The target is the von Hippel-Lindau disease tumor suppressor from ray-finned fish (Actinopteri).

Target sequence: MAEQEAPAPLKSLNSYDPTYISFINKSRRNAEAWWLDFAGKPVSYGAIQPRKSLKMNTFLTHPWIFRASDGSKLLANLSEVYFPTPAQYEEYGYPRYLPVNVTAPVYSLQEYCTRLIRSMVRKEDIGKLEIPEGLRKDLRLEPDLLRDVQILSAKRSVNGSN

Starting minibinder sequence: NGDYEAKLAKLIKEATEEFAELVPIVIKVLRDSGYSKKEVKKALTALVREIYYNWKDAYGSDAAKKLKRGLMKVVNKEMAKVPN

Predicted starting complex, target first:
């Protein structure tokens, strides 16, 4: 019996199975941790400074997403969305906090250039720039985590809508 | 292995070519926004350093150093065209 079902939804489904995670920020940026609630809405659990960790008591089915403070994507164990795995225990039944590495992906050169422009040019002046439309469009698109979740959900559909 | 090194060399070339297309645009945007030539070069140099560390973490020090060299050549070439 093979599983070929749609991927897990980007929302918490239940709190039946506790699990224990240590989110370790291996990036050079502050990593904002976001829990997707039972409606799929991001809930902030704060920022993890570079080289620091955040221990989290969470549950199976509870998805997590990470973003740098400027809205840039971060990966958890090289995935855009982290789904916790079953709890692990050490001697005498004590929970083991499973390490999960939060890292920056390889950003495109265009992403680097748009971030630089956003950091140095006022938001209201971006629309006046004489630049290629694709770059202008990227610059105008403000980071929006809820929109990102919706896009990720669409990409995860097995039958993918056009 | 040699296949991996060839793949990295291709990625470095493609990234450098992409950067060469973007840098003149970034320079014009920042200059039109009132930044001095010195401030623009400082910003681009800092950007290249950020890219270097991202590549170092992903592909290792050797590849990152090669990319940084290529990207800085682009910055220096394009900044030389900029009037004060």

All structures here are computed, and every effect on binding is a prediction from the modelled interface rather than a measurement.

The first step applies E50D+I51A+Y53F to the starting design, which serves as the reference. On the binder's second helix, Glu50 grazes target Arg29 and Tyr112, Ile51 packs against target Leu109 and Tyr112, and Tyr53 lies on target Arg28. The variant is predicted to bind about as well as the reference, which stays. Asp50 and Ala51 both meet Tyr112, and Phe53 keeps Arg28. The lost reach from position 51 to Leu109 appears dispensable.

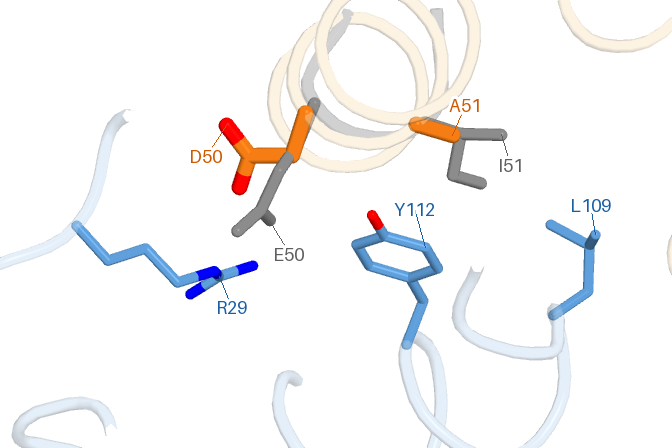
I51A and E50D near target Arg29, Leu109 and Tyr112, with old side chains gray, new ones orange and target residues blue. The close-ups each come from a single predicted structure, whose polar contacts are dashed; the text follows the consensus of the predictions, so the two can differ.

Next comes E18D+L44R+Y59E. Glu18, on the binder's first helix, rests on target Leu109, while Leu44 and Tyr59, on the second, brush target Leu116 and cover target Val106, respectively. The changes leave the predicted hold looser. None of the new residues keeps a steady contact, and binder Phe19 loses target Cys113. A shorter side chain and two added charges probably suit these nonpolar surfaces poorly.

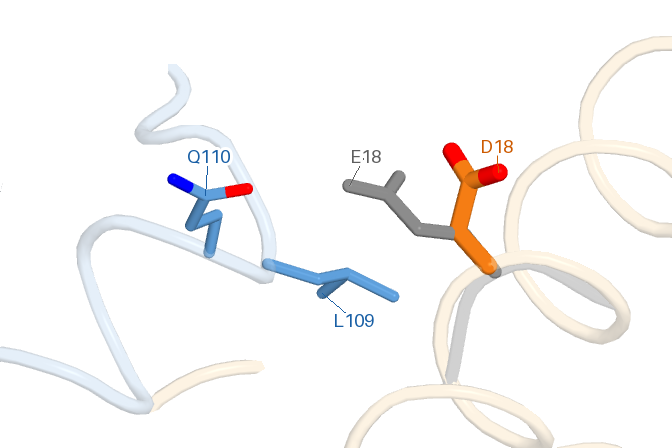
E18D beside target Leu109 and Gln110.

In S33D+L47I+Y59Q, binder Ser33 starts at the edge of target Val121, Leu47 spans target Tyr112, Cys113 and Leu116, and Tyr59 covers Val106. The computed binding call is a loss. Ile47 misses Cys113, Gln59 makes no lasting contact, and Asp33 packs on Val121 but approaches target Asp125. Repulsion between the two acids and thinner packing may both contribute.

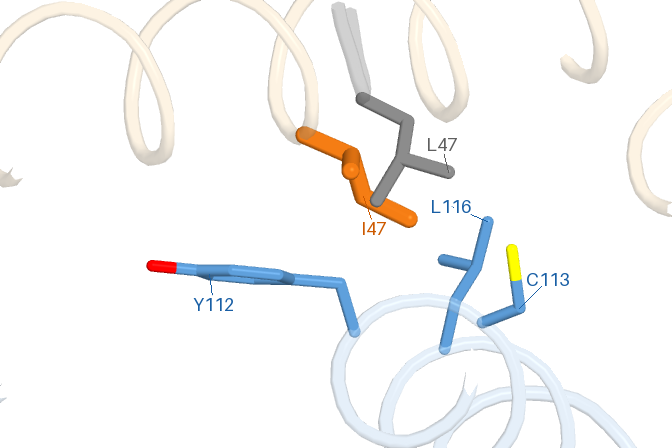
L47I with target Tyr112, Cys113 and Leu116.

F19H+Y35W+E50A alters the binder's Phe19, which packs against target Leu109 and Cys113, its loop residue Tyr35, which lies on target Met120 and hydrogen-bonds to that residue's backbone, and the lightly engaged Glu50. The variant looks like a far worse binder in the prediction. Trp35 preserves both interactions, but His19 keeps only Leu109 and Ala50 loses touch. Placing polar histidine on a hydrophobic patch and removing an acid near arginine are both plausible costs.

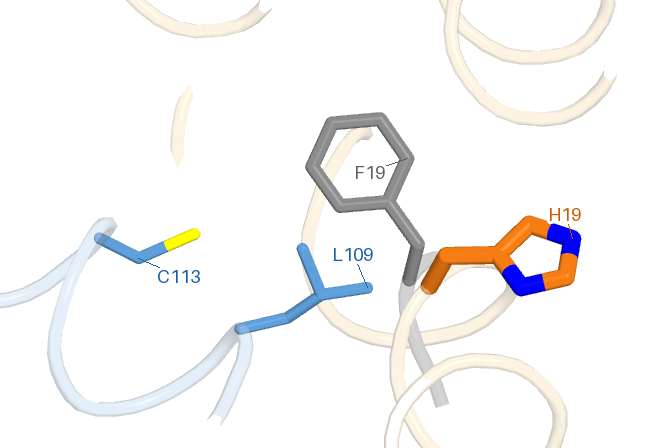
F19H against target Leu109 and Cys113.

E18R+L44F+L47V revisits binder Glu18 on target Leu109, Leu44 at the fringe of target Leu116, and Leu47 across target Tyr112, Cys113 and Leu116. The modelled hold stays about as it was, and the reference is kept. Arg18 retains Leu109 and hydrogen-bonds to target Gln110. Val47 reaches only Leu116, which Phe44 now also packs against, and binder Glu50 pairs with target Arg115. These additions may offset the smaller residue at 47.

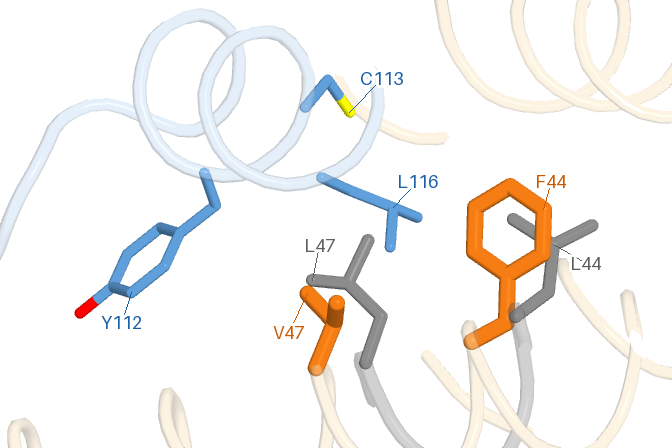
L47V and L44F near target Tyr112, Cys113 and Leu116.

Y35Q+L47Y+Y53L replaces binder Tyr35 on target Met120, Leu47 on the target helix around Cys113, and Tyr53 on target Arg28. The predicted result is a large loss. Gln35 still touches Met120 but lacks the backbone hydrogen bond, and Leu53 stays on Arg28. Tyr47 trades Cys113 for target Arg115, while binder Phe19 and Ala43 lose packing, suggesting that the ring may push the helices apart.

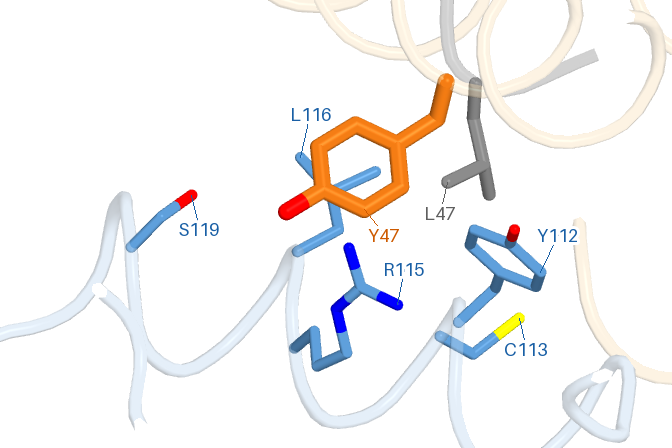
L47Y among target Tyr112, Cys113, Arg115, Leu116 and Ser119.

With E18H+E50L+A58G, the binder gives up Glu18 on target Leu109, Glu50 near target Arg29 and Tyr112, and Ala58, which skims target Val106. This variant is expected to bind far worse than the reference. His18 moves to target Gln110, Leu50 packs on Tyr112, and Gly58 grazes target Thr103. The pose shifts, and binder Asn54 loses its hydrogen bonds to the backbone of target Pro105 and Tyr107. Glycine may also destabilize the second helix.

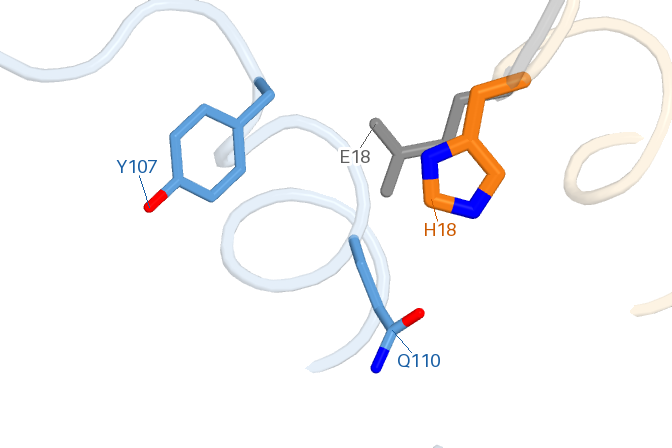
E18H near target Tyr107 and Gln110, with the old binder laid onto the new pose.

E50D+I51V+Y53F returns to binder Glu50 and Ile51, both beside target Tyr112, and Tyr53 on target Arg28. The predicted grip is essentially unchanged, so the reference stands. Val51 keeps Tyr112 without reaching target Leu109, Asp50 only brushes Tyr112, and Phe53 holds Arg28. Valine and alanine thus seem interchangeable at 51 in this setting.

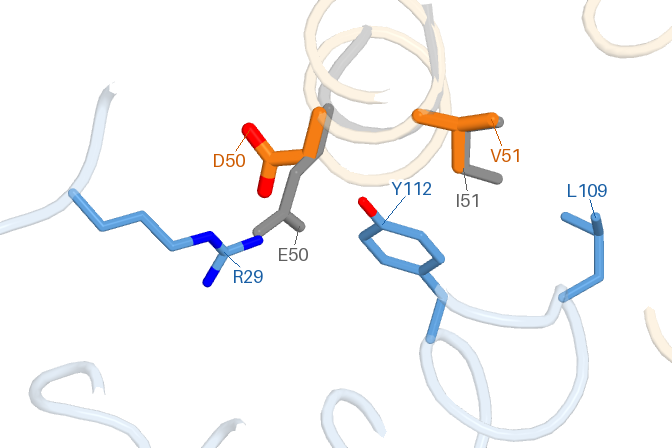
I51V and E50D near target Arg29, Leu109 and Tyr112.

The next step is L30F+R49E+D57Q. Binder Leu30, on the first helix, touches only target Met120. On the second, Arg49 has no steady partner and Asp57 forms a salt bridge with target Arg28. The computed binding call is a gain, and this variant becomes the reference. Phe30 spreads over target Leu116, Ile117, Met120 and Val121. Glu49 makes a backbone hydrogen bond with Arg28, Gln57 and Tyr53 bond to the backbone of target Lys26, and Glu50 pairs with target Arg115. Fuller hydrophobic packing and a better match to the basic loop probably outweigh the lost salt bridge, though no change is tested alone.

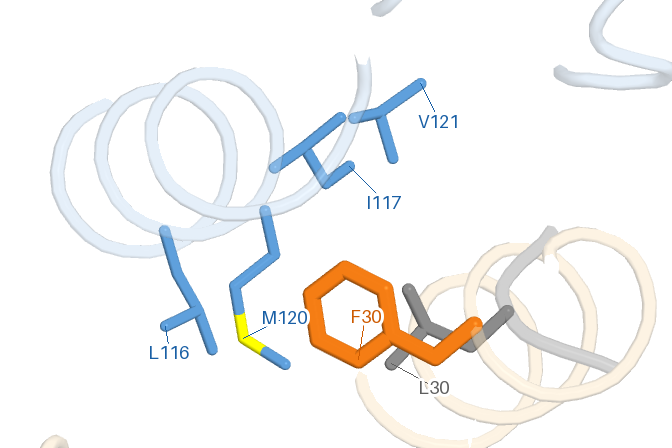
L30F against target Leu116, Ile117, Met120 and Val121.

A15M+L44M+N54W changes binder Ala15 and Leu44, which skim target Leu109 and Leu116 respectively, and Asn54, which hydrogen-bonds to target Tyr112. The variant looks like a far worse binder than the new reference in the model. Met15 packs on Leu109 and Met44 remains marginal. Trp54 lies on target Ala104 without the Tyr112 bond, and binder Glu49 and Tyr53 lose their bonds to the basic loop. The indole may be too bulky for this polar site.

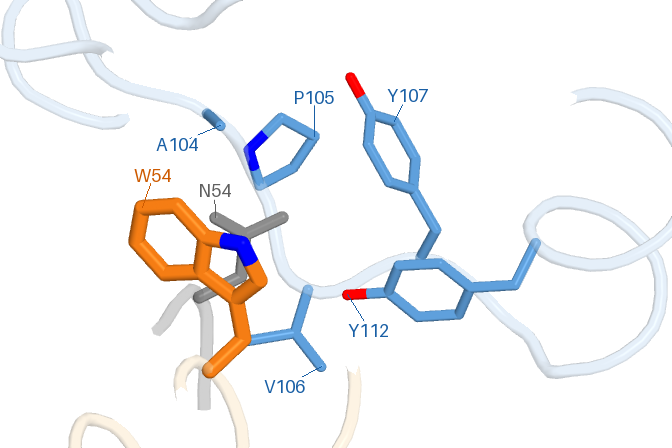
N54W near target Ala104, Pro105, Val106, Tyr107 and Tyr112.

In Y4L+I51V+W55F, binder Tyr4 has no steady target contact, Ile51 sits on target Tyr112, and Trp55 on target Val106. The predicted hold is much as it was, and the changes are not kept. Leu4 makes no lasting contact either, while Val51 and Phe55 keep their predecessors' partners. Binder Tyr59 leaves Val106, but smaller side chains appear sufficient here.

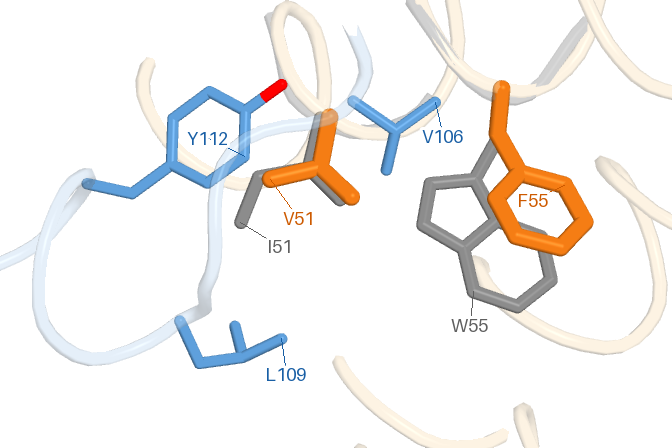
I51V and W55F with target Val106, Leu109 and Tyr112.

E50W+Y53T+Q57Y addresses the binder's polar face. Glu50 now forms salt bridges with target Arg29 and Arg115, Tyr53 packs on target Ser27 and Arg28, and both Tyr53 and Gln57 bond to the target's Lys26 backbone. The prediction is a large loss in binding. Trp50 packs against target Tyr112 and Arg115, Tyr57 rests on Arg28, and Thr53 loses contact. The added rings apparently cannot replace the charge pairs and hydrogen bonds.

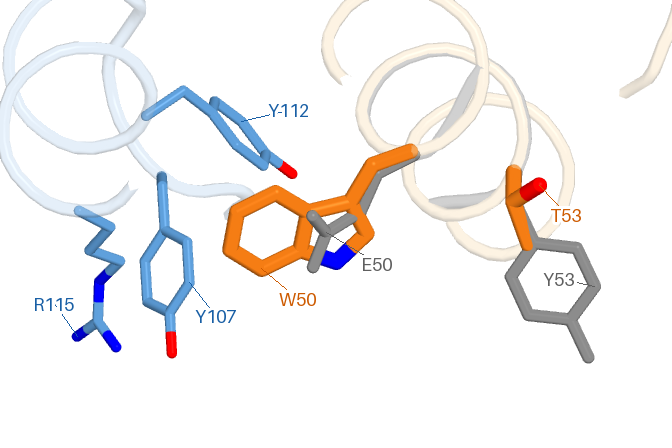
E50W and Y53T with target Tyr107, Tyr112 and Arg115, the old binder laid onto the new pose.

L22Q+V29L+L47F alters binder Leu22, which packs on target Leu109, Gln110 and Cys113, Val29 on target Leu129, and Leu47, now on target Tyr112 and Leu116. The variant is predicted to bind far worse. Its placement on the target is too uncertain for contacts to explain the result, although burying an amide and enlarging two packed residues could well spoil the fit.

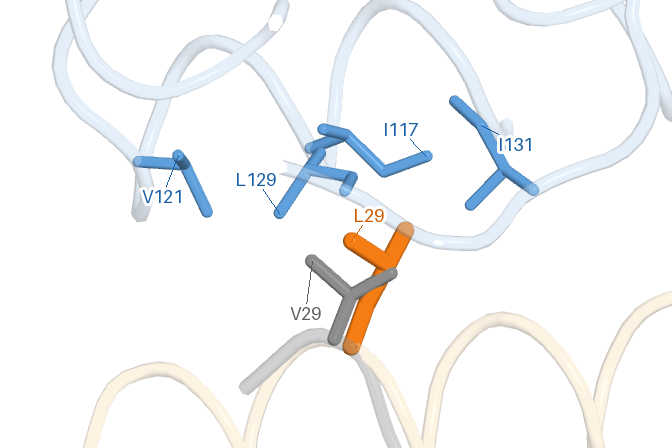
V29L near target Ile117, Val121, Leu129 and Ile131.

E17A+I51A+W55F takes binder Glu17, which has no steady partner, together with Ile51 on target Tyr112 and Trp55 on target Val106. The changes leave the predicted hold tighter, and the variant becomes the reference. Ala51 and Phe55 keep those partners, and Ala17 makes no lasting contact. Elsewhere, binder Phe19 regains target Cys113, Ala43 regains target Leu116, and Glu18 bonds to the backbone of target Gln110. Smaller residues may let the helices settle closer. Since I51A and W55F each appeared in neutral steps, the benefit may depend on the combination.

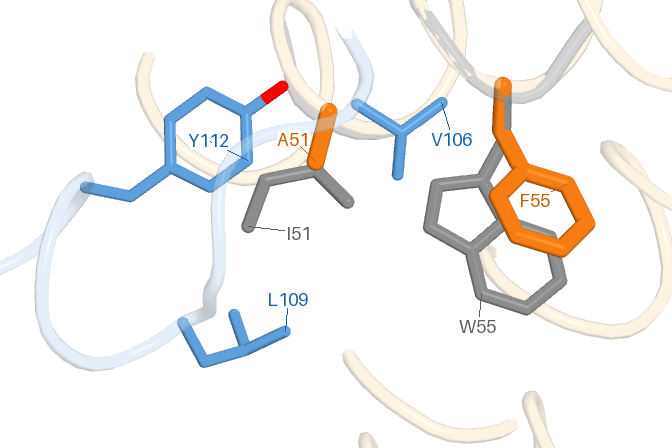
I51A and W55F with target Val106, Leu109 and Tyr112.

L44F+N54Q+F55Y concerns binder Leu44 at the edge of target Leu116, Asn54 bonded to target Tyr112, and Phe55 on target Val106. The computed call is a large loss. Phe44 has no steady contact and Tyr55 keeps Val106. Gln54, like tryptophan before it, lies on target Ala104 and forgoes the Tyr112 bond, while binder Gln57 loses target Lys26. Even one extra methylene may be too much at 54.

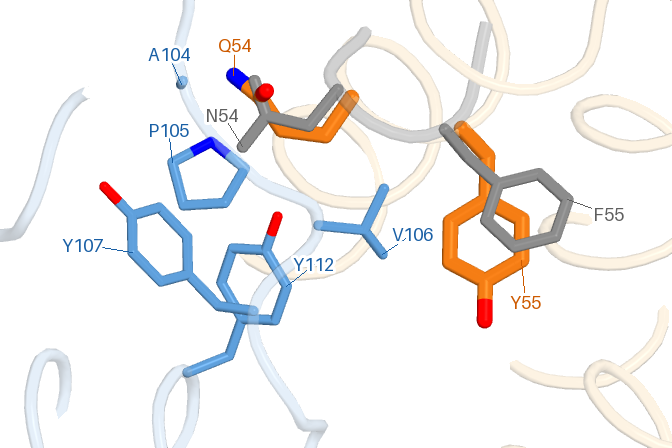
N54Q and F55Y near target Ala104, Pro105, Val106, Tyr107 and Tyr112.

In K7Y+A51P+Y53F, binder Lys7 has no steady target contact, Ala51 meets target Tyr112, and Tyr53 packs on target Ser27 and Arg28 while bonding to the Lys26 backbone. The variant looks like a worse binder in the prediction and is set aside. Tyr7 finds no partner, and Pro51 and Phe53 keep their packing. Proline may strain the helix, and Phe53, tolerated earlier, now forfeits a hydrogen bond that the starting design lacked.

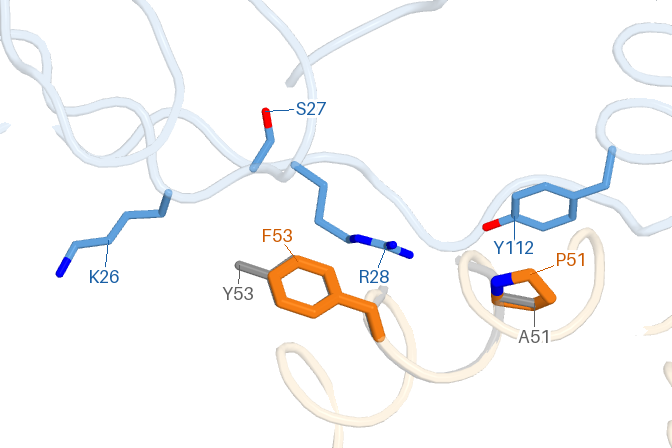
Y53F and A51P with target Lys26, Ser27, Arg28 and Tyr112.

The best design overall carries E17A+L30F+R49E+I51A+W55F+D57Q. It has a confidently modelled interface and is predicted to bind far better than the start.

Final sequence: NGDYEAKLAKLIKEATAEFAELVPIVIKVFRDSGYSKKEVKKALTALVEEAYYNFKQAYGSDAAKKLKRGLMKVVNKEMAKVPN

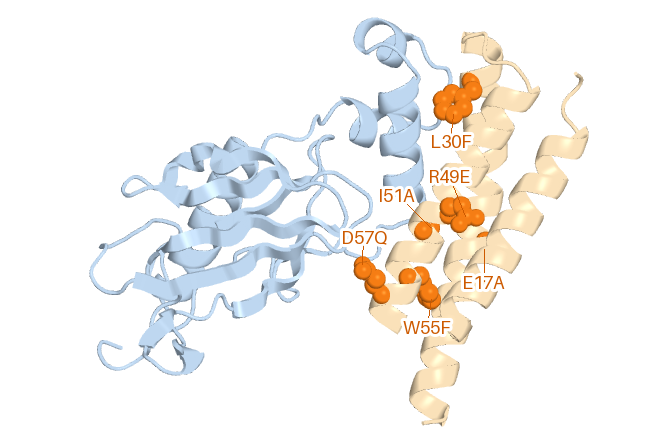
The final complex, with the target pale blue, the binder pale orange and side chains that differ from the start as orange spheres.

The predictions favor a hydrophobic face laid along the target from Leu109 to Val121. Binder Phe19, Leu22, Val26 and Leu47 surround target Cys113, Phe30 covers the patch from Leu116 to Val121, and Tyr35 both packs on and bonds to Met120. Binder Ile25 and Val29 extend this face to target Leu129, Ile131 and Pro132. A small residue suffices at binder position 51, as does phenylalanine at 55 against target Val106.

Beside this face, the predictions favor well-placed polar groups on the binder: an acid at 50 for target Arg29 and Arg115, asparagine at 54 for target Tyr112, and Glu49, Tyr53 and Gln57 along the target's Lys26 to Arg28 loop. Because the changes came in groups, the warnings are inferences. The designs predicted to bind worse point away from aromatic rings at binder position 47, larger residues at 54, nonpolar ones at 50, polar ones at 19 and 22, an acid at 33 near target Asp125, and glycine or proline in the second helix.